Antibody Fv variants against the Aliivibrio salmonicida Trp operon repressor homolog

A lone tryptophan, set in a helical stretch rich in aspartate and glutamate, distinguished this site on the Trp operon repressor homolog of Aliivibrio salmonicida. Nothing was measured experimentally; all structures and binding effects were computational predictions.

Target sequence: MSGSAKYSDWSQVMALIANAAEQNKHQSLLTMLMTPDEREALMARVNICHELLQGDLSQRQISQLLGVGVATITRGSNELKSHTDDEKAWLMEVLEVSAKSDQGARKE

Starting Fv: VH: QVQLVQSGAEVKKPGSSVKVSCKASGGTFRRSLIHWVRQAPGQGLEWIGRIIVFKDKTNYNQKFKGRATITADKSTSTAYMELSSLRSEDTAVYYCARYSLSSPGGLGYWGQGTLVTVSS VL: QIQLTQSPSSLSASVGDRVTITCSASSSVNYIYWYQQKPGKAPKAWIYYTSKLESGVPSRFSGSGSGTDYTLTISSLQPEDFATYYCQQSSSDIYTFGGGTKVEIK

The two are predicted to dock like this:
Amino acid sequence: MSGSAKYSDWSQVMALIANAAEQNKHQSLLTMLMTPDEREALMARVNICHELLQGDLSQRQISQLLGVGVATITRGSNELKSHTDDEKAWLMEVLEVSAKSDQGARKE
Amino acid sequence: QVQLVQSGAEVKKPGSSVKVSCKASGGTFRRSLIHWVRQAPGQGLEWIGRIIVFKDKTNYNQKFKGRATITADKSTSTAYMELSSLRSEDTAVYYCARYSLSSPGGLGYWGQGTLVTVSS
Amino acid sequence: QIQLTQSPSSLSASVGDRVTITCSASSSVNYIYWYQQKPGKAPKAWIYYTSKLESGVPSRFSGSGSGTDYTLTISSLQPEDFATYYCQQSSSDIYTFGGGTKVEIK
């Protein structure tokens, strides 16, 4: 991104989204800023990360479940591998990844 | 809301071991990390290690490798830290902690602390 | 392991003063976390990802820095801000803390 743009850093864009979320306006903001294809890609990436972290399915099975190509899943897998164990464990909690016998233990 | 409740204060002799417990509530214990941090009287914070609960996978400050053992019991939502071969320098308040959902690299929730006194 | 050096180790300040605390890393880190601790109590998470305030932290607090040099600033010190502040890093899943900075009333 050009240094002359008003929003030239990733952190500035994240601040914009965070401010919108504090006012419950993040859905409107992201809907207006993103194309349908970009929203679909983000939704796919979230679900790919969820399934990869769950670890129950092969990449081919994830491809069949989500209707996305294996190359897209491989890119998601490579991105996850670039993060530390602690970052991945945090993401598992954020995405509510289930263990085999986990039945909403946080409700109890 | 996540709460971490620790076992009570202990007085130990040099050369013995201590095992401090940390019971978690209000969160998903199985998917979290539990850290152990100590603070000697009048001194700063020192990280001992952490466990990734569902993987039963630990990582330790090199200073404590061979003496510290961190474990977890999923059925009771309780983590443990055992320190062996105690010395007077191990006198400290021992805290358990875990990340908040704000960030994976920080410690958002802390137990009340457990004073372990090592005296001859 | 990366060492964090905080400066000063203590300072005395008056209500309303601008206070700056520094945290220097022995090698580059991605983020610094800050904690506030009052006597007899566990530390409280204060600033995450170098500059983001935890929920409930007053806007007079700010964090900045990159690479090896980081700061915590209190723009106008209040009575409740007298405490010890610690910086922390977690690169490569190894956690280290600075030695702390005690902020005292003048």

Numbering is sequential along each chain rather than by an antibody scheme. Antibody residues are marked heavy or light, and unmarked residues, such as that tryptophan, W90, belong to the target. Each variant was compared with the reference, the best design up to that point.

1. The heavy P104I/L107F variant showed better predicted binding and became the reference. The starting Fv could not be placed reliably on the target, but now heavy I104 in CDR-H3 lay against E87 and W90, a reasonable setting for a branched hydrocarbon. Heavy F107 made no consistent contact, though it may have shaped the loop. Neither substitution could be credited alone.

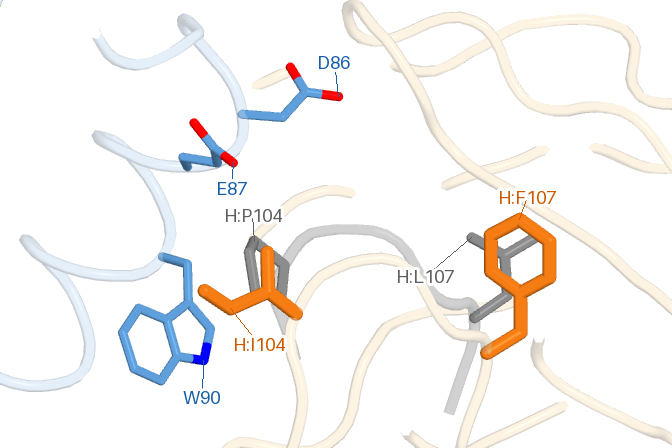
Heavy P104I/L107F is shown with D86, E87 and W90, with old side chains gray, new ones orange and target residues blue. Only one of the repeated predictions is pictured each time, with dashes for its possible hydrogen bonds; the text follows the consensus of the predictions, so the two can differ.

2. Next, heavy F54Y/I104P was examined, and predicted binding was essentially unaffected. In CDR-H2, tyrosine kept the phenylalanine's contact with M92 and reached A99, while proline covered E87 and W90 as isoleucine had. Heavy R30 and R31 gained salt bridges to D102, and heavy S100 a backbone hydrogen bond to W90. These additions brought no net advantage, and the reference stood.

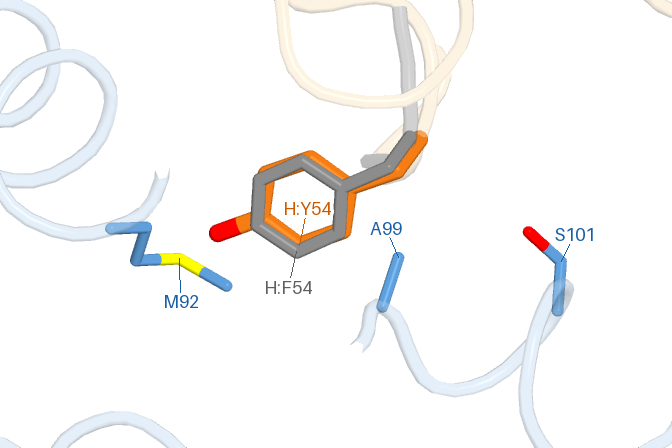
Heavy F54Y is shown with M92, A99 and S101.

3. For predicted binding, heavy Y99M/S100Y was strongly detrimental, leaving no reliable binding mode. Heavy Y99 in CDR-H3 had rested against W90 and E93 and hydrogen-bonded to the latter, and methionine offered neither ring nor hydroxyl. Crowding may also have followed when tyrosine replaced heavy S100, which had only grazed W90.

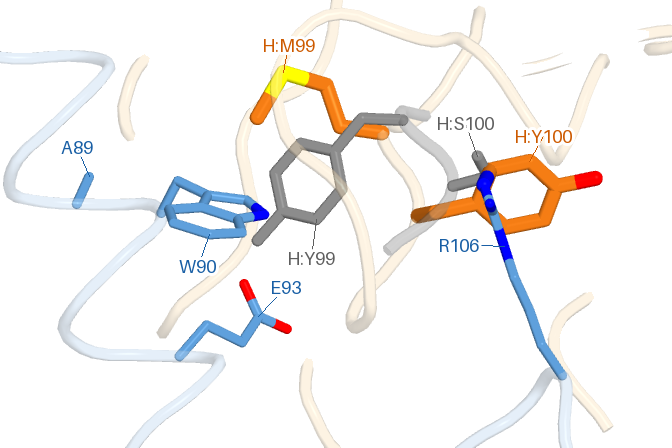
Heavy Y99M/S100Y is shown with A89, W90, E93 and R106.

4. The heavy R50Y/R98V variant showed much poorer predicted binding and could not be placed with confidence. Heavy R50 in CDR-H2 had formed a salt bridge with D86, and heavy R98 in CDR-H3 another with E93. Removing both positive charges from an acidic interface was a likely cause, though their separate shares were unknown.

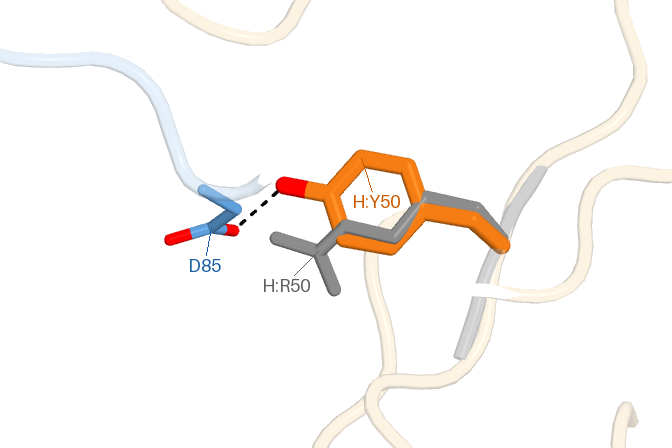
Heavy R50Y is shown with D85, the old binder laid onto the new pose.

5. When heavy S32K/K57G/L101I was examined, modelled binding was about the same, and the reference was retained. Lysine at heavy 32 only brushed E93, as serine had, and isoleucine at heavy 101 preserved the backbone hydrogen bond to W90 and the packing against E93. Glycine removed the salt bridge from heavy K57 to D85, and heavy Y99 let go of E93. New links from heavy R30 to S101 and D102 may have compensated.

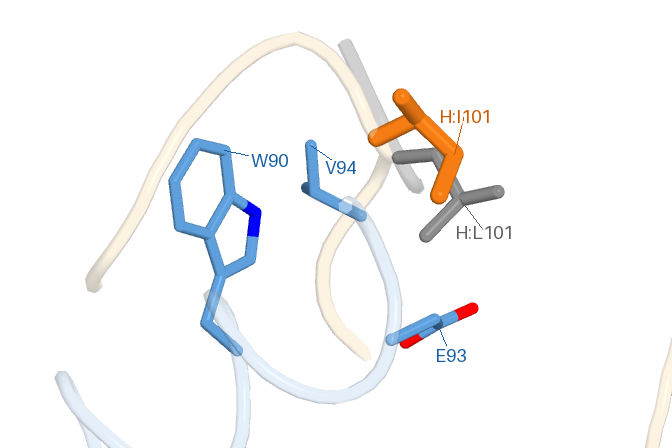
Heavy L101I is shown with W90, E93 and V94.

6. For computed binding, light D93E was severely detrimental, and no dependable pose remained. This CDR-L3 aspartate had hydrogen-bonded to T84 and to the backbone of D85 and D86, despite their like charges. Glutamate kept the charge but added a methylene, suggesting that the fit at the start of the helix depended on exact reach.

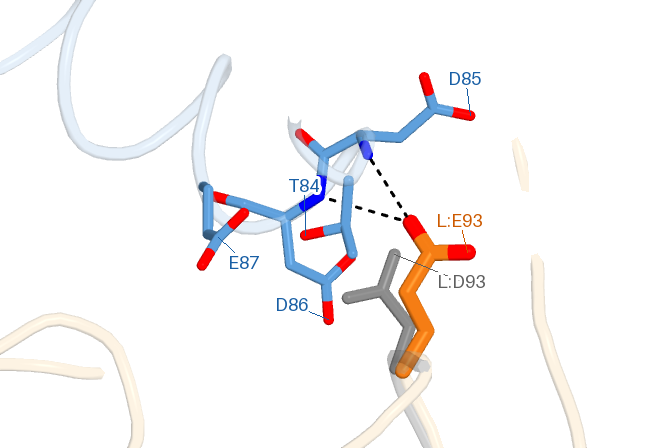
Light D93E is shown with T84, D85, D86 and E87.

7. The heavy L33A variant showed poorer predicted binding. The CDR-H1 leucine had nestled against D86 and A89, whereas alanine held no lasting contact, and heavy Y99 also lost its grip on E93. Leucine's bulk probably filled space and supported its neighbours. New contacts from heavy R30 and R31 to target A105 and G104 did not make up the loss.

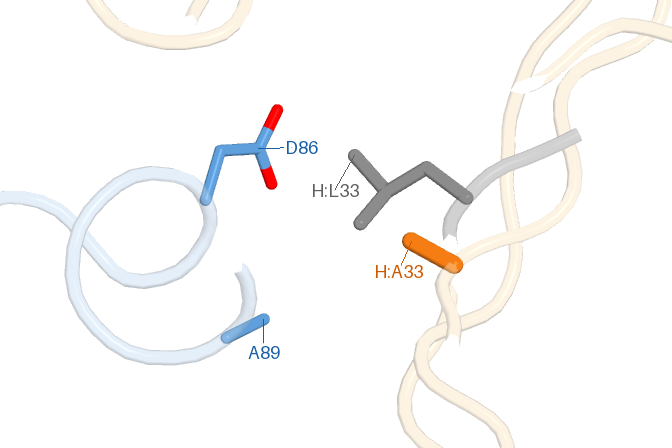
Heavy L33A is shown with D86 and A89.

8. Here heavy Y99P/G105F was examined, and predicted binding was probably diminished. Proline gave up the tyrosine's packing and hydrogen bond, keeping only a faint touch on E93. Phenylalanine reached E87 where glycine had made no regular contact, but this apparently fell short of replacing them. Heavy K55 also came near the like-charged K88.

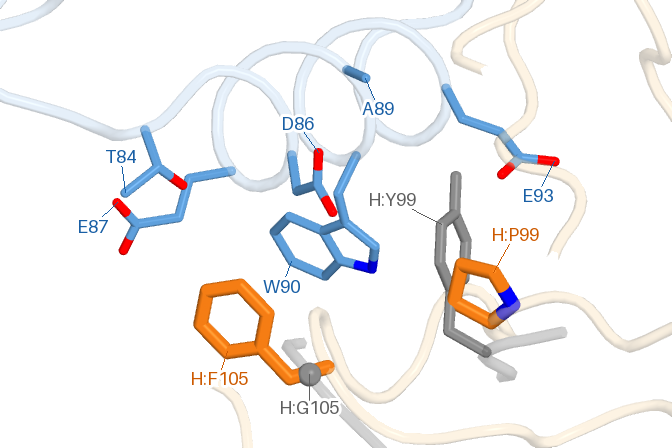
Heavy Y99P/G105F is shown with T84, D86, E87, A89, W90 and E93.

9. For modelled binding, heavy T28N/I52V with light D93Y was highly detrimental, and the Fv's placement became uncertain. Heavy T28 had scarcely met E93, while heavy I52 had sat against D85 and A89. Replacing the small, hydrogen-bonded light D93 with a bulky ring was a plausible cause, although shortening heavy I52 could have contributed.

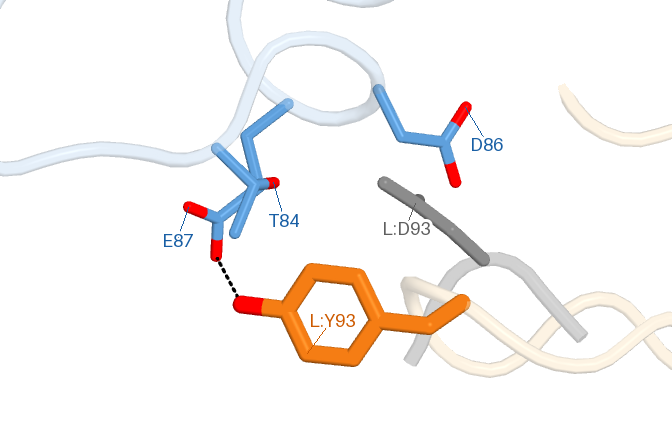
Light D93Y is shown with T84, D86 and E87, the old binder laid onto the new pose.

10. The heavy R30E/R31V/I104W variant showed roughly unchanged predicted binding and was not kept. Glutamate turned a marginal CDR-H1 position into a salt-bridge partner for K100. Valine retained heavy R31's packing against E93 and E96 but lost V97, and tryptophan added D86 to the contacts with E87 and W90. Heavy 104 thus seemed to have room for a large ring.

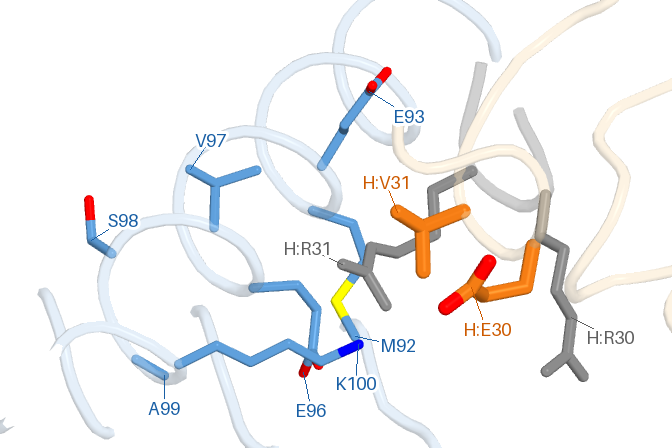
Heavy R30E/R31V is shown with M92, E93, E96, V97 and K100.

11. With heavy R31L/S32Y/I104P, computed binding was largely unaffected, so the reference stayed. Leucine made only glancing contacts where arginine had lain along E93, E96 and V97. Tyrosine at heavy 32 remained at the fringe of E93, and proline again met E87 and W90. Heavy R30 gained bonds to S101 and D102, perhaps offsetting the looser packing, which included heavy Y99's against E93.

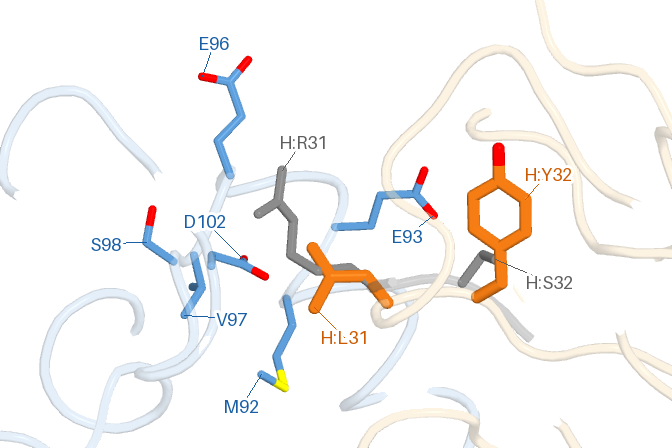
Heavy R31L/S32Y is shown with M92, E93, E96, V97 and D102.

12. For predicted binding, heavy T28N/R31L/K55Q was beneficial, and this variant became the reference. Leucine now settled against E93 and E96, presumably along their methylene groups, without arginine's hydrogen bond to the V97 backbone. Heavy 28 still only skimmed E93, heavy 55 had no stable contact before or after, and heavy F54 lost M92. The contacts did not explain the gain.

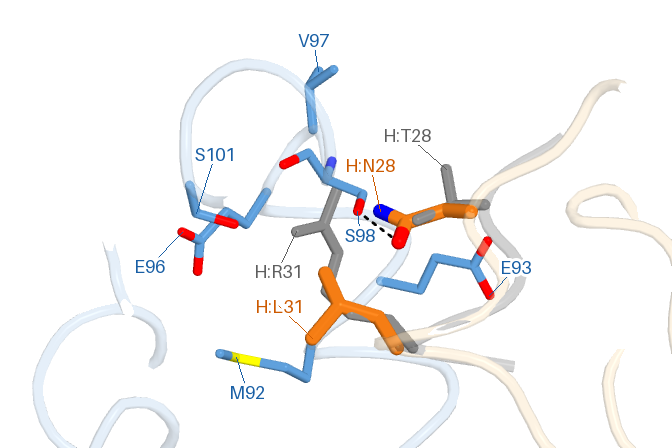
Heavy T28N/R31L is shown with M92, E93, E96, V97, S98 and S101.

13. The heavy L31H/L101V/I104V variant showed far poorer predicted binding. Histidine added contacts with V97 and S98, including a hydrogen bond to the V97 backbone, and valine at heavy 104 still met E87 and W90. Valine at heavy 101 kept its backbone bond to W90 but no longer reached E93, while heavy R50 and I52 lost packing against target D86 and D85. Looser central packing may have outweighed the gains at the edge.

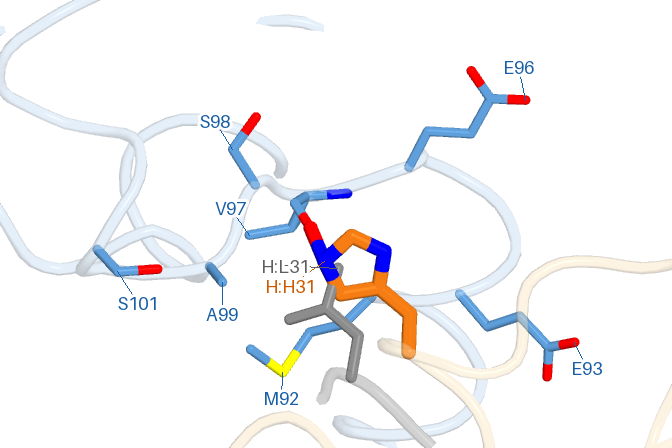
Heavy L31H is shown with M92, E93, E96, V97 and S98.

14. Heavy N28H with light D93H was examined next. Predicted binding was greatly diminished, with no trustworthy pose. Heavy N28 had hardly touched E93, so the likelier cause lay in the light chain, where histidine probably could not reproduce aspartate's hydrogen bonds to T84 and the adjoining backbone.

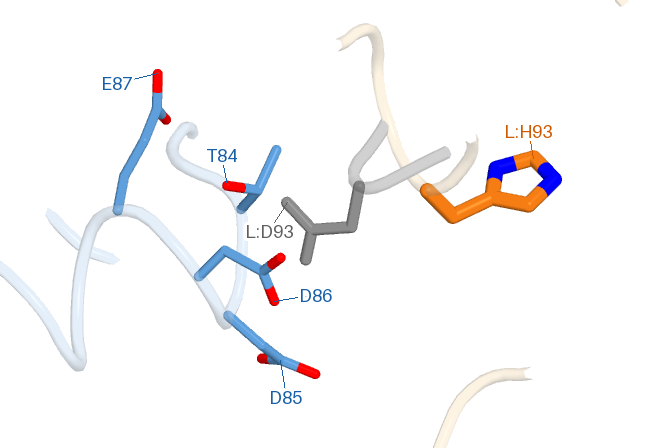
Light D93H is shown with T84, D85, D86 and E87.

15. For modelled binding, heavy N28T was beneficial, and the restored threonine was carried into the reference. It lightly touched V97 as well as E93, too small a difference to explain the result firmly. The reversal suggested that variant 12 had owed its gain to heavy R31L, heavy K55Q or both.

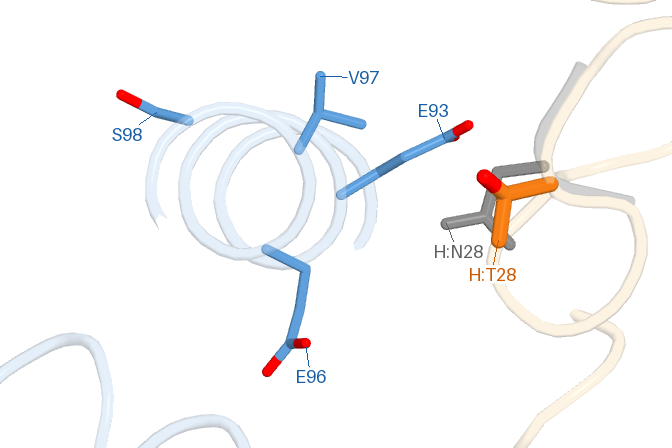
Heavy N28T is shown with E93, E96, V97 and S98.

16. The heavy Y99L/L101P variant showed much poorer computed binding and had no well-defined placement. Leucine could not supply the tyrosine's hydrogen bond to E93. Heavy L101 had lain against E93 and V97 and bonded to W90 through its backbone, an arrangement that proline's constrained ring may have distorted. Either substitution could have been responsible.

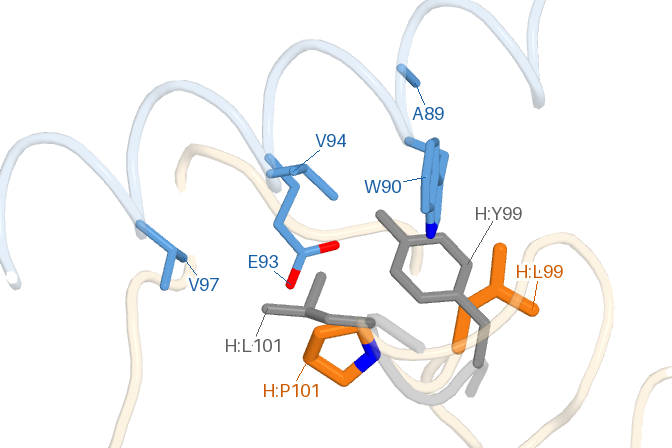
Heavy Y99L/L101P is shown with A89, W90, E93, V94 and V97.

17. When heavy L31S was examined, predicted binding was sharply diminished. Serine kept contact with E93 but lost E96, while heavy L101 lost its packing against V97 and light D93 against T84. New contacts from heavy R30 to Q54 and from heavy L33 to A89 did not compensate. This single substitution suggested that nonpolar bulk at heavy 31 mattered even opposite glutamates.

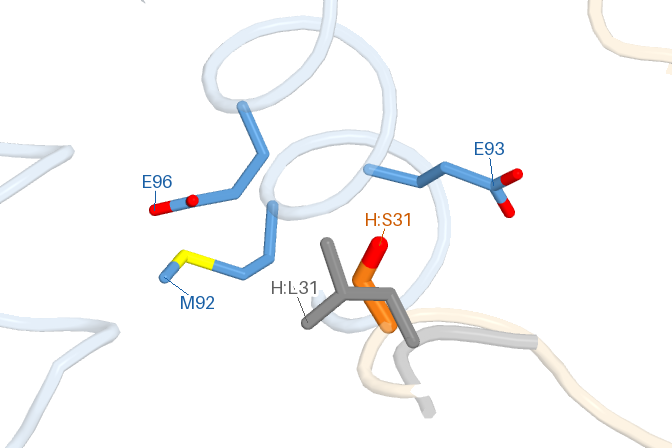
Heavy L31S is shown with M92, E93 and E96.

18. For predicted binding, heavy S32A/I104P with light S92N was neutral, and the reference was kept. Alanine gave up a slight touch on E93, asparagine stayed at the margin of T84, and proline preserved the contacts with E87 and W90. The backbone hydrogen bond to W90 passed from heavy L101 to heavy S100. Heavy Y99 lost E93, possibly balanced by heavy L33 meeting A89 and heavy L101 meeting V94.

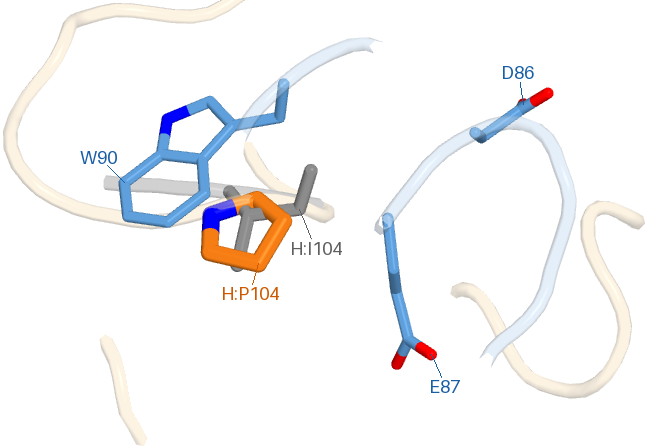
Heavy I104P is shown with D86, E87 and W90.

19. The variant combining heavy Y99L/L101P with light D93S showed far poorer predicted binding and no credible pose. The heavy pair, replacing residues that had held W90, E93 and V97, had already had this effect in variant 16. Nothing separate could therefore be learned about serine in place of the aspartate at T84, D85 and D86.

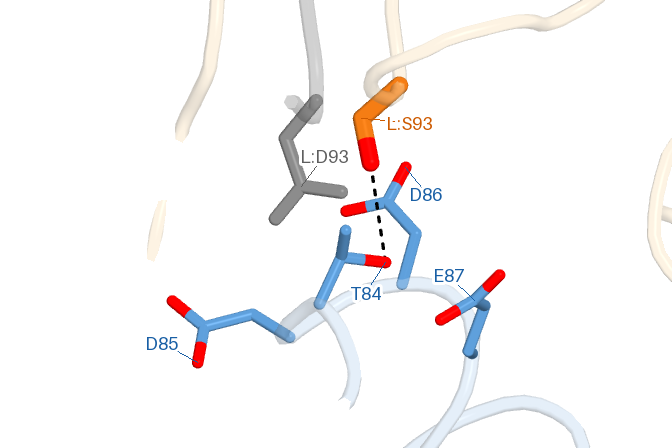
Light D93S is shown with T84, D85, D86 and E87.

Variant 15 was the best design overall, carrying heavy R31L/K55Q/P104I/L107F and an unchanged light chain. Its predicted binding was far better than that of the starting Fv, and its interface was modelled with moderate confidence.

Final Fv: VH: QVQLVQSGAEVKKPGSSVKVSCKASGGTFRLSLIHWVRQAPGQGLEWIGRIIVFQDKTNYNQKFKGRATITADKSTSTAYMELSSLRSEDTAVYYCARYSLSSIGGFGYWGQGTLVTVSS VL: QIQLTQSPSSLSASVGDRVTITCSASSSVNYIYWYQQKPGKAPKAWIYYTSKLESGVPSRFSGSGSGTDYTLTISSLQPEDFATYYCQQSSSDIYTFGGGTKVEIK

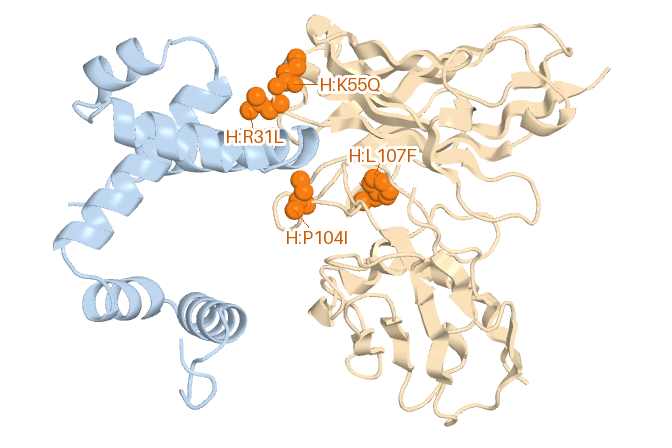
The whole final complex is shown with the target pale blue, the binder pale orange and side chains that differ from the start as orange spheres.

The predictions favored a binder that combined positive charge with close packing along the acidic helix. Heavy R50 and heavy R98 paired with D86 and E93, while heavy K57's bridge to D85 appeared more dispensable. At the start of the helix, the preferred residue was the short aspartate at light 93, accompanied by a hydrogen bond from light Y95 to D86. Around W90 and E93, the models favored tyrosine at heavy 99 and leucine or isoleucine at heavy 101, flanked by leucines at heavy 31 and 33. Heavy 104 accepted isoleucine, proline or tryptophan in the combinations tried, hinting that heavy F107 contributed to the first gain without steady contact.

The clearest changes to avoid, each tested alone, were lengthening light D93, shrinking heavy L31 or heavy L33, and placing asparagine at heavy 28. Combinations that removed both salt-bridging arginines, replaced heavy Y99, put valine or proline at heavy 101, or put a ring at light 93 were also disfavored. Extra contacts with the target's tail around D102 never accompanied a predicted improvement.